# Fitting a minibinder to a DUF3237 domain

A surface of strands and loops, with few greasy side chains among many small polar and charged ones, poses an awkward chemical problem. A binder has to bury what hydrophobic area it can find while replacing the hydrogen bonds that polar groups make with water. Here the target was a DUF3237 domain protein from Aspergillaceae, and the binder had 70 residues. No binding was measured: the structures were predicted, and every outcome was inferred from them.

Target sequence: MSPPHLTHTFTLRVQAGPSSSSLHFPPSQPNPTRHITPVIGGFLHGIPGTRAAGLTATLLPGGSDWVLRDDTKNILHLDVRTQARTSSGQGVYIQYTGHLVLDEATERFMRRDEGAGSTAFGGHEWWITPHFEIGDPEYEWVQRGVFFGRGRFHLEGEFRGVEYEIFEVRN

Starting binder: SDDFDFDFPPEFKRTPAGRFAQDAMRNARAGMRSVREQRRERGEPPSPEAEAEFFARFMRSLMRAMRAMS

Backbone model:
């Protein structure tokens, strides 16, 4: 019996707005801290050649990532809820959790250091477990799927944010 | 051939439906570029047939939405 397979099923780009708040918990300690980063755009794109082919959706403003940053353990805990609209006009719910081990490239990108740009998939310890709900009947199967993804930073023109390779776990 | 060479009439592009359609096309193009780059980095061959299928399904979905708006 072979192990489950991974099929690259989506690309997810999440455009970040400026962080709107930070909370320190507990107040007498420097760690961990809660940071809220707005989602202001992006897309969910089905991979050609998969059963997700043809799906495109635009991420809408109003969602956010409720990041828990722990400098003692050198990790970000990601917690995102956001929404999108498909090319057919249907709603999409996107929710994911995950973690990113803080590395130098991450810190440079987040600080906006000169010369910092897009990073490569596989270059970080950065994993997410997303859940999707799609109102288009053609893609109804997606909400029954098991997915995980790995991330990278993406900088292109005015887009500053993250990109994920999302894999469906299949038998 | 690039199935994303389609362009809308100028007067349509100024409507809300036209703006929605242009956003959808822009996002589809960006996603396709990303996939092509990732496949190249992994040494995987391109698949024009898979891309054509994606475009056909995408365009059908988009045309349905635009008809519903009219």
């Amino acid at each position: 019996m072979s192990p489950p397979h991974l099929t690259h099923t989506f690309t997810l780009r999440v455009q970040a707005g400026p962080s709107s708040s930070s909370l320190h918990f507990p107040p007498s300690q420097p760690n961990p801290t809660r940071h809220i980063t707005p989602v202001i755009g992006g897309f969910l794109h089905g991979i050609p050649g998969t059963r997700a082919a043809g799906l495109t959706a635009t991420l809408l403003p109003g969602g956010s990532d409720w990041v828990l940053r722990d400098d003692t353990k050198n990790i970000l805990h990601l917690d995102v809820r956001t929404q999108a609209r498909t090319s057919s006009g249907q709603g999409v719910y996107i929710q994911y959790t995950g973690h990113l081990v803080l590395d130098e490239a991450t810190e440079r990108f987040m600080r906006r250091d000169e010369g910092a740009g897009s990073t490569a998939f596989g270059g970080h310890e950065w994993w997410i477990t997303p859940h999707f709900e799609i109102g288009d009947p053609e893609y109804e199967w997606v909400q029954r799927g098991v997915f995980f993804g790995r991330g990278r930073f993406h900088l292109e023109g005015e887009f500053r944010g993250v990109e994920y390779e999302i894999f469906e776990v299949r038998n | 051939s690039d199935d994303f060479d389609f362009d809308f009439p100028p007067e349509f592009k100024r409507t809300p439906a036209g703006r929605f359609a242009q956003d959808a096309m822009r996002n589809a193009r960006a996603g396709m570029r990303s996939v092509r780059e990732q496949r190249r980095e992994r040494g995987e061959p391109p698949s024009p047939e898979a891309e054509a299928e994606f475009f056909a399904r995408f365009m059908r979905s988009l045309m349905r939405a635009m008809r519903a708006m009219s």

The binder's second helix ran past target S87, T58, F43 and P48 to reach F121 and E165. Its third helix covered the target from H45 to T56, along with S87 and S88. Each mutant was made from the best design so far and compared with it.

## A28Y

Binder A28 only grazed target H45 and T56. With tyrosine there, computed binding went up, and the swap was kept. The ring itself made no firmer contact, but binder F54 now also packed against target G46 and L55, and binder S61 traded a backbone hydrogen bond to S88 for packing. The benefit may have been indirect.

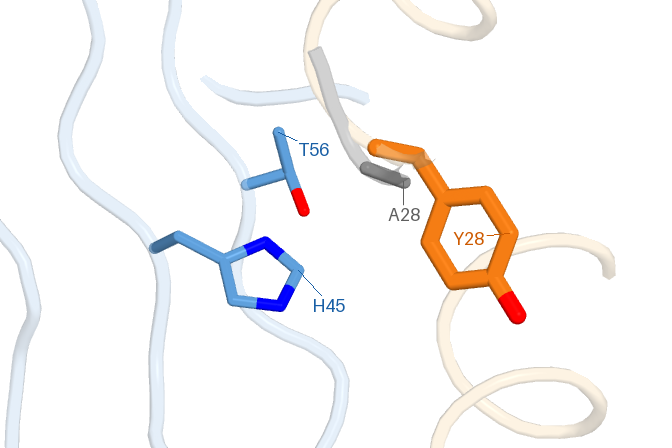
A28Y beside target H45 and T56, with the old side chain gray, the new one orange and target residues blue. The close-ups each come from a single predicted structure, whose polar contacts are dashed; some don't hold up in repeat predictions, and the text doesn't count them.

## A24Y/N27Q/Y28T

Binder A24 and Y28 had only light contacts near target T56, while N27 packed on F43 and hydrogen-bonded to T58. This mutant scored below the best design so far.

Y24 spread over target T56, T58, T86 and S87 and bonded to the backbone of R85 and T86. Q27 kept the T58 bond, and T28 made one to T56. However, position 27 left F43, and binder F20 lost R85 and S87. The new contacts may have cost more valuable ones.

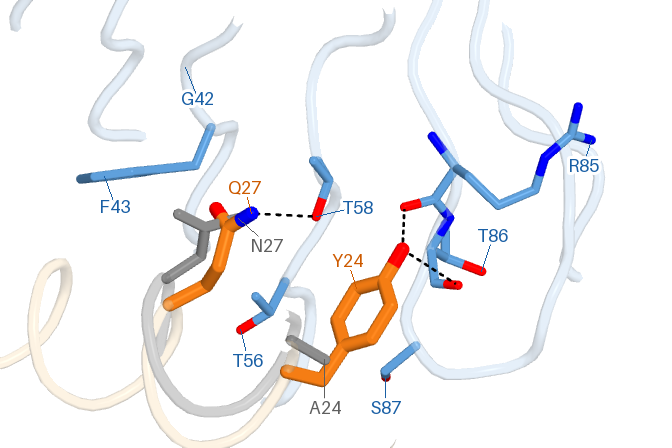
N27Q and A24Y near target F43, T58, R85 and S87.

## N27G/A30F/S34A/L62I

Binder N27 and A30 both rested on target F43, N27 also bonded to T58, S34 bonded to E163, and L62 lay against S87. Computed binding fell sharply, leaving no reliable pose. Glycine removes a hydrogen-bonding side chain and tends to weaken a helix, but the four swaps could not be separated.

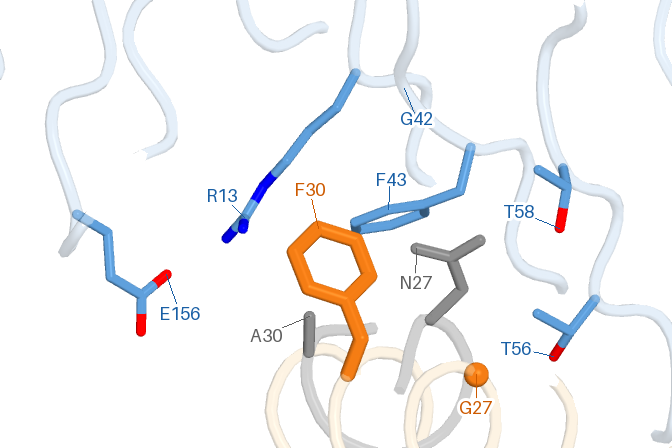
A30F and N27G near target F43 and T58, overlaid on the earlier pose.

## N27S

Here binder N27, the partner of target F43 and T58, was shortened to serine on its own. The mutant scored far lower and could not be placed with confidence. In this background, the longer amide may have been needed to engage both residues.

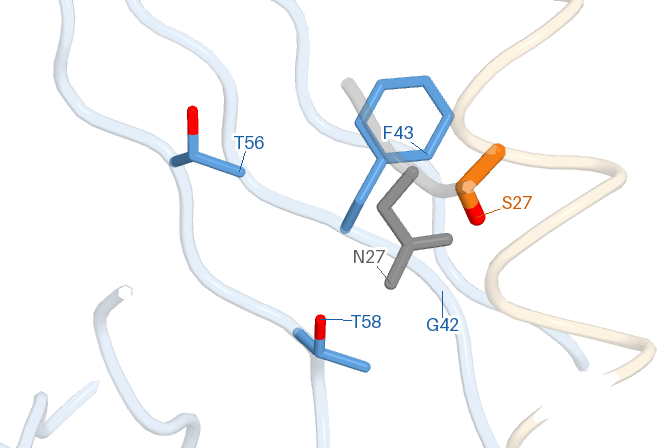
N27S beside target F43, T56 and T58.

## N27S/Q38Y/F54H

The same serine now came with swaps at binder Q38, which packed on target F121, and F54, which lay against H45, G46, P48 and A53 through L55. Together they were expected to help, and all three were carried forward.

S27 kept the T58 bond. Y38 packed on target H8, F121 and E165 and hydrogen-bonded to E165. Binder H54 retained much of the old packing while bonding to target H45 and the G54 backbone. Both new rings can cover surface and satisfy polar groups at once. Since N27S alone had scored so poorly, one or both probably compensated for it.

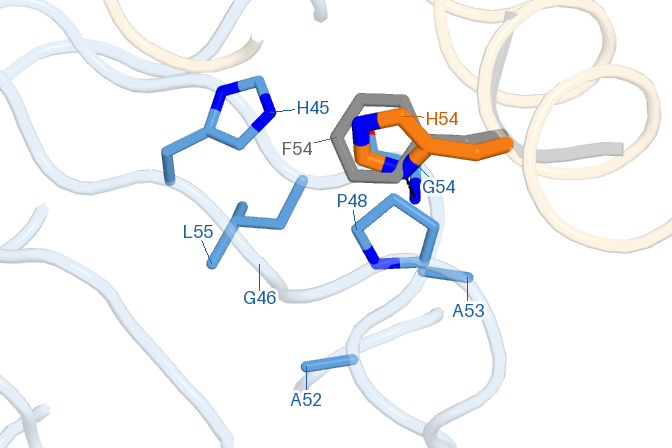
F54H among target H45, P48, A53 and G54.

## S27K/Y28P/E51D/F58M

Binder S27 bonded to target T58, Y28 now packed on H45, E51 brushed P48, and F58 covered G54, T56 and S87. The set was expected to hurt badly, and no dependable complex emerged. Proline in mid-helix is an obvious suspect because it breaks backbone hydrogen bonding, though it was not tested alone.

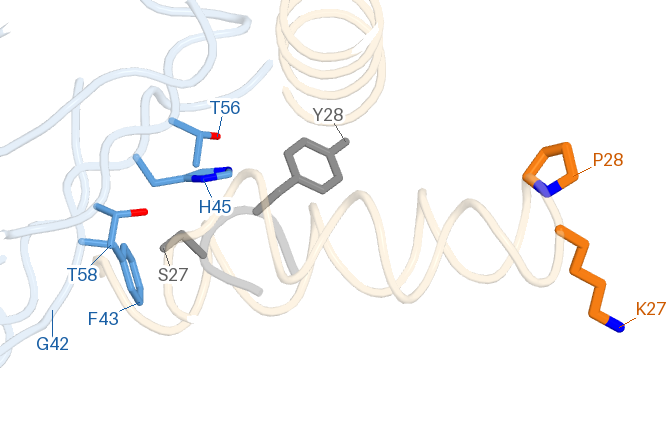
S27K and Y28P near target H45 and T58, shown on the earlier pose.

## A30Q

Binder A30 sat against target F43. Glutamine left computed binding essentially unchanged, so alanine stayed. Q30 packed on the same ring and gained nothing else, suggesting that there was room for a longer chain but little use for its amide.

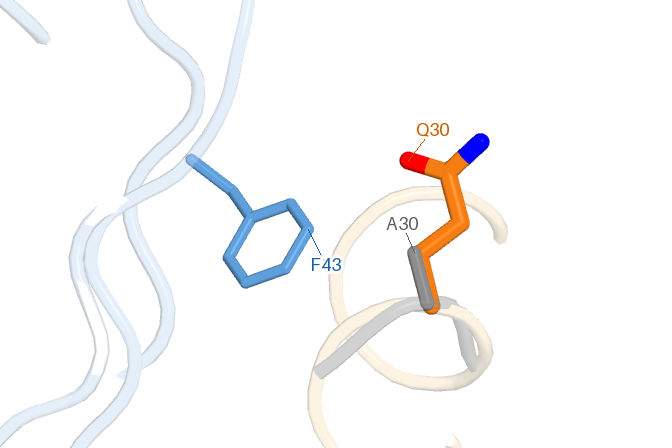
A30Q beside target F43.

## D5T/F20H/A30L/S34A

Binder D5, in a loop, had no lasting target contact. F20 packed on target R85, S87 and G89, A30 on F43, and S34 bonded to E163. This combination scored far below the best design so far. With no trustworthy pose to inspect, the loss could not be assigned to any one swap.

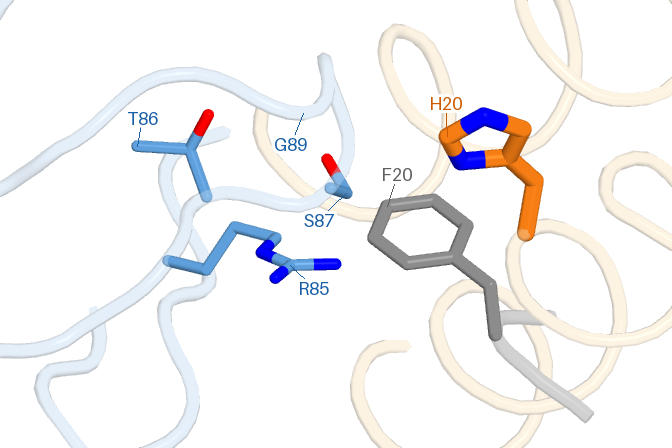
F20H near target R85, S87 and G89, overlaid on the earlier pose.

## F20N/V35A/R39E/E51A

Besides binder F20 on the target's S87 loop, this mutant changed three neighbors of target P48: V35 packed on it, R39 bonded to its backbone, and E51 grazed it. Computed binding dropped steeply, and the placement became uncertain. Alanine offers less surface than valine, and glutamate cannot donate a hydrogen bond as arginine does, so the hold on P48 may have loosened.

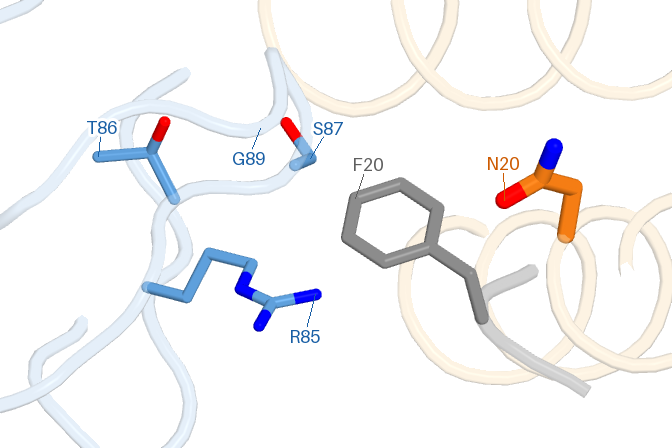
F20N near target R85, S87 and G89, drawn on the earlier pose.

## S34M/E37Q/R60K/A65K

Binder S34 bonded to target E163, E37 formed a salt bridge with R152, A65 packed on S88, and R60 had no regular partner. These swaps were expected to hurt considerably and yielded no convincing pose. Losing the salt bridge or crowding two small positions could each have contributed.

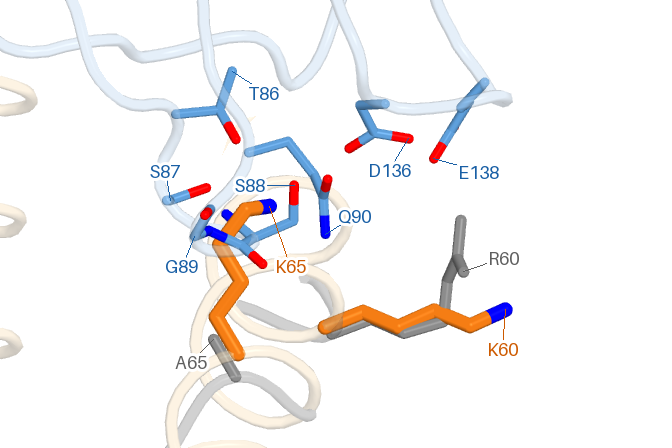
A65K and R60K near target S88, D136 and E138, set on the earlier pose.

## F20H/E37Y/Y38S/S61H

Binder F20 and S61 both engaged the target's S87 loop, S61 through two hydrogen bonds. E37 paired with target R152, and Y38 covered H8, F121 and E165. The mutant scored much lower, with no settled binding mode. Serine could hardly replace the tyrosine's broad packing, although the other swaps may have added to the loss.

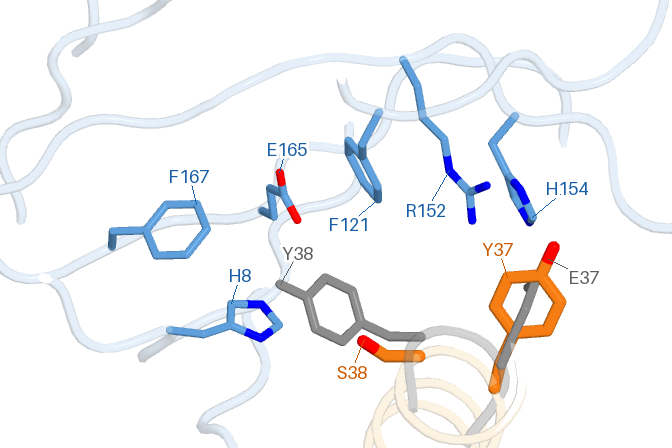
Y38S and E37Y near target H8, F121, R152 and E165, shown on the earlier pose.

## R57K

Binder R57 packed on target A53, bonded to its backbone and formed a salt bridge with E138. Lysine scored about level with it and was not adopted. K57 packed on target A53 and G54 but lost both polar contacts, while binder F58 slipped off G54. That salt bridge apparently contributed little, perhaps because water competed for it.

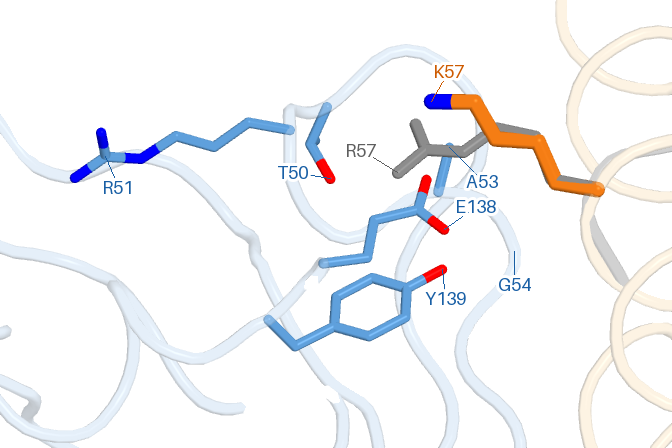
R57K beside target A53, G54 and E138.

## Y38R

Binder Y38 lay across target H8, F121 and E165 and hydrogen-bonded to the glutamate. With arginine, computed binding went down a long way and the pose became unreliable. Arginine could in principle pair with E165, but it probably made a poor substitute for the rigid ring, especially as binder R42 already supplied a positive charge there.

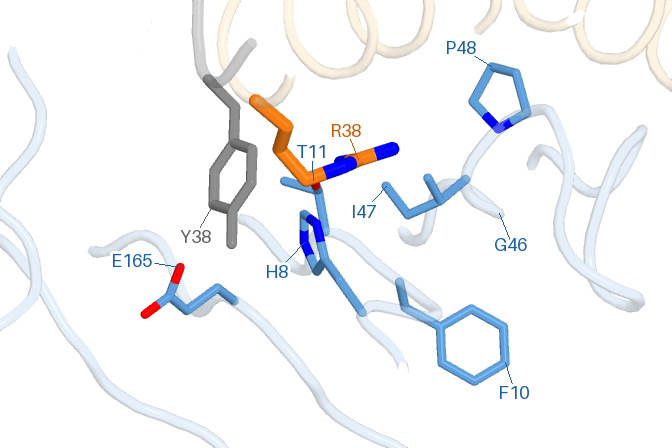
Y38R near target H8, P48 and E165, overlaid on the earlier pose.

## F20H/D23T/S34A/A65G

Binder F20 packed on target R85, S87 and G89, D23 skimmed T58, S34 bonded to E163, and A65 touched S88. This mutant scored above the best design so far, and its four swaps were retained.

H20 packed on target S87 and bonded to its backbone, and T23 packed on T58. A34 and G65 made only glancing contacts, while binder R64 gained salt bridges to target D136 and E138. Removing the alanine methyl may have let the third helix settle differently. F20H and S34A had also appeared together in a much poorer mutant, so their effect evidently depended on the accompanying swaps.

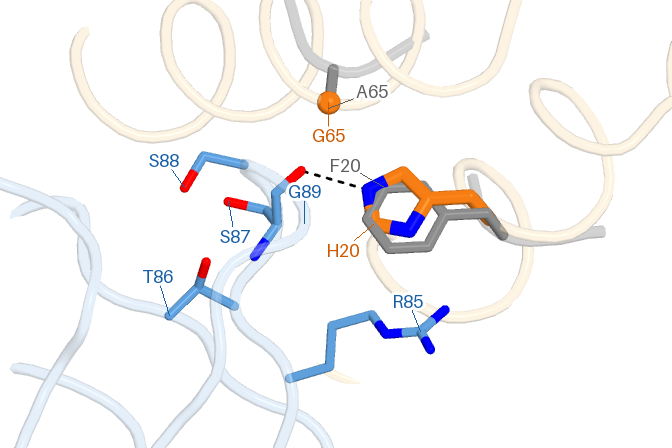
F20H and A65G beside target R85, S87, S88 and G89.

## A34R/E37Y/E51Q/F58M

Binder A34 lightly touched target T11, R13, F43 and E163, E37 grazed R13 and R152, and E51 brushed P48. F58 packed on target G54, T56 and S87. Computed binding fell heavily, with no credible pose. Arginine at 34 might have crowded its surroundings or repelled target R13, but this was only one possibility among four swaps.

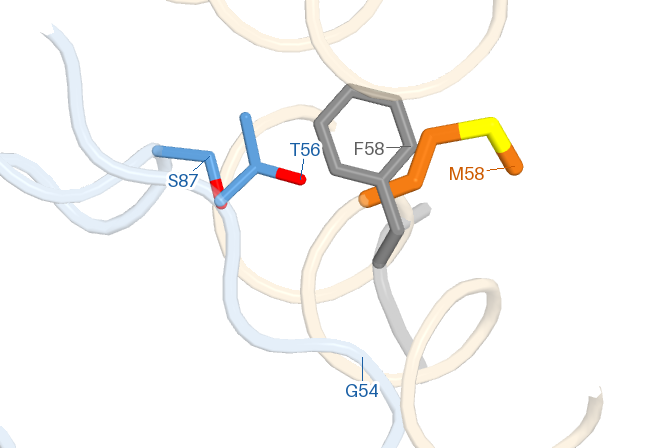
F58M near target G54, T56 and S87, drawn on the earlier pose.

## E51V

Binder E51 made only a marginal contact with target P48. Valine was expected to hurt severely, and the complex could no longer be modelled confidently. The contacts did not explain this. Valine's lower helix propensity or a lost charge interaction within the binder might have mattered.

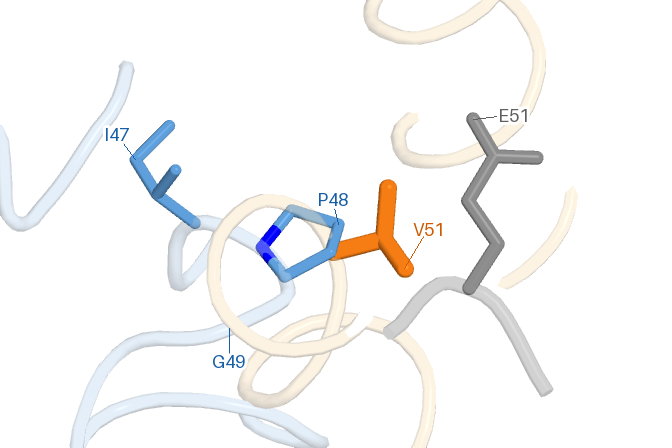
E51V near target I47, P48 and G49, set on the earlier pose.

## A30R/M32V/E51D

Binder A30 packed on target F43, M32 bridged H45 and P48, and E51 sat just beside P48. The result scored well below the best design so far and lacked a reliable pose. Valine may have been too short to bridge the two residues, though the mutant also disturbed position 51, already shown to be sensitive.

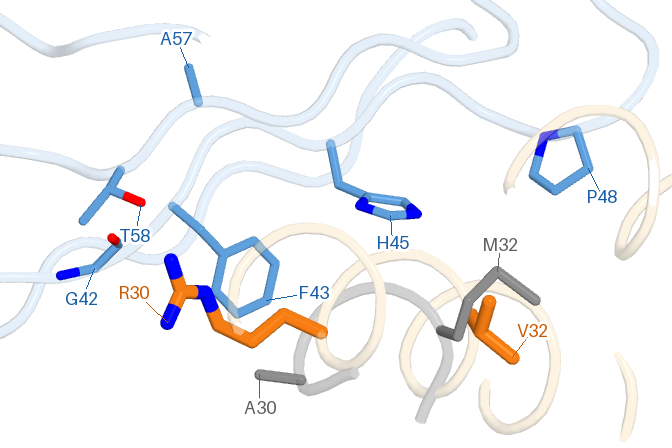
M32V and A30R near target F43, H45 and P48, shown on the earlier pose.

## A24I/G31L/Y38H/S61G

Binder A24 packed on target S87, G31 lay close to F43 and H45, Y38 covered H8, F121 and E165, and S61 bonded to S87 and S88. Computed binding went down sharply, and no clear placement survived. Leucine may not have fitted where glycine had been, and S61G removed a hydrogen-bonding hydroxyl, but neither was isolated.

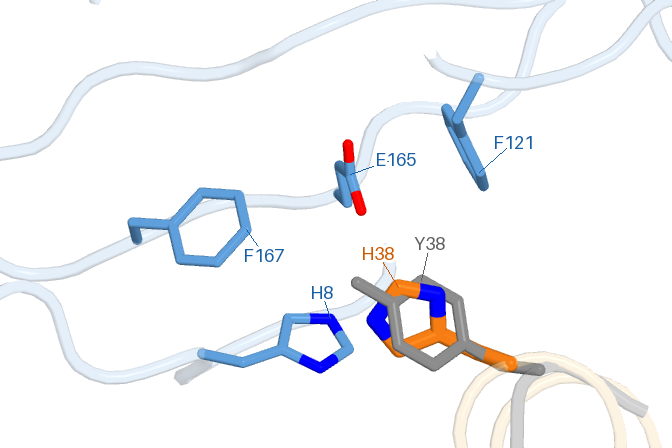
Y38H near target H8, F121 and E165, overlaid on the earlier pose.

## What this target wants

The best design overall carried F20H/D23T/N27S/A28Y/S34A/Q38Y/F54H/A65G. It scored far above the start and had a confidently predicted interface.

Final binder: SDDFDFDFPPEFKRTPAGRHAQTAMRSYRAGMRAVREYRRERGEPPSPEAEAEHFARFMRSLMRGMRAMS

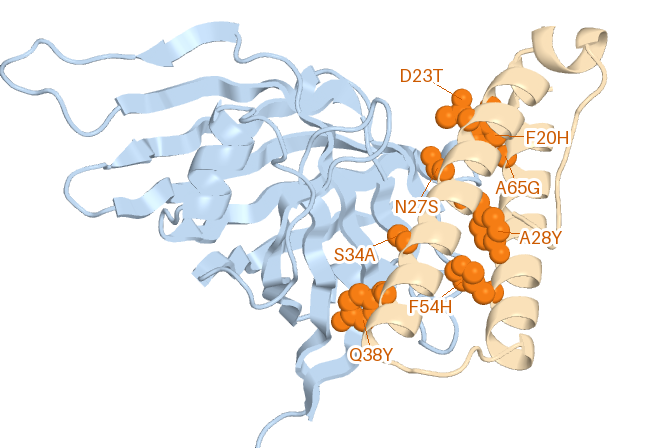
The final complex, with the target pale blue, the binder pale orange and side chains that differ from the start as orange spheres.

The predictions favored rings that both packed and hydrogen-bonded: binder Y38 at target H8, F121 and E165, H54 at H45 and the G54 backbone, and H20 at S87. All three arrived in combinations, and only position 38 was also probed alone, where tyrosine far outscored arginine.

Around these, the model placed binder Y28, M32, V35 and A50 over target H45 and P48, with F58 on G54, T56 and S87. Small hydroxyl side chains suited the polar stretches, with binder T23 and S27 at target T58 and S61 at S87 and S88. Binder arginines 33, 42, 57 and 64 met target carboxylates, and E41 met R152, though the bridge from R57 appeared dispensable.

The predictions argued against arginine at binder position 38, valine at 51, and serine at 27 without supporting swaps. More tentatively, they disfavored mid-helix proline, bulk at 24, 31 or 34, and shorter side chains around target P48. They favored keeping E51 despite its slight contact, and judging each swap together with the rest of the interface.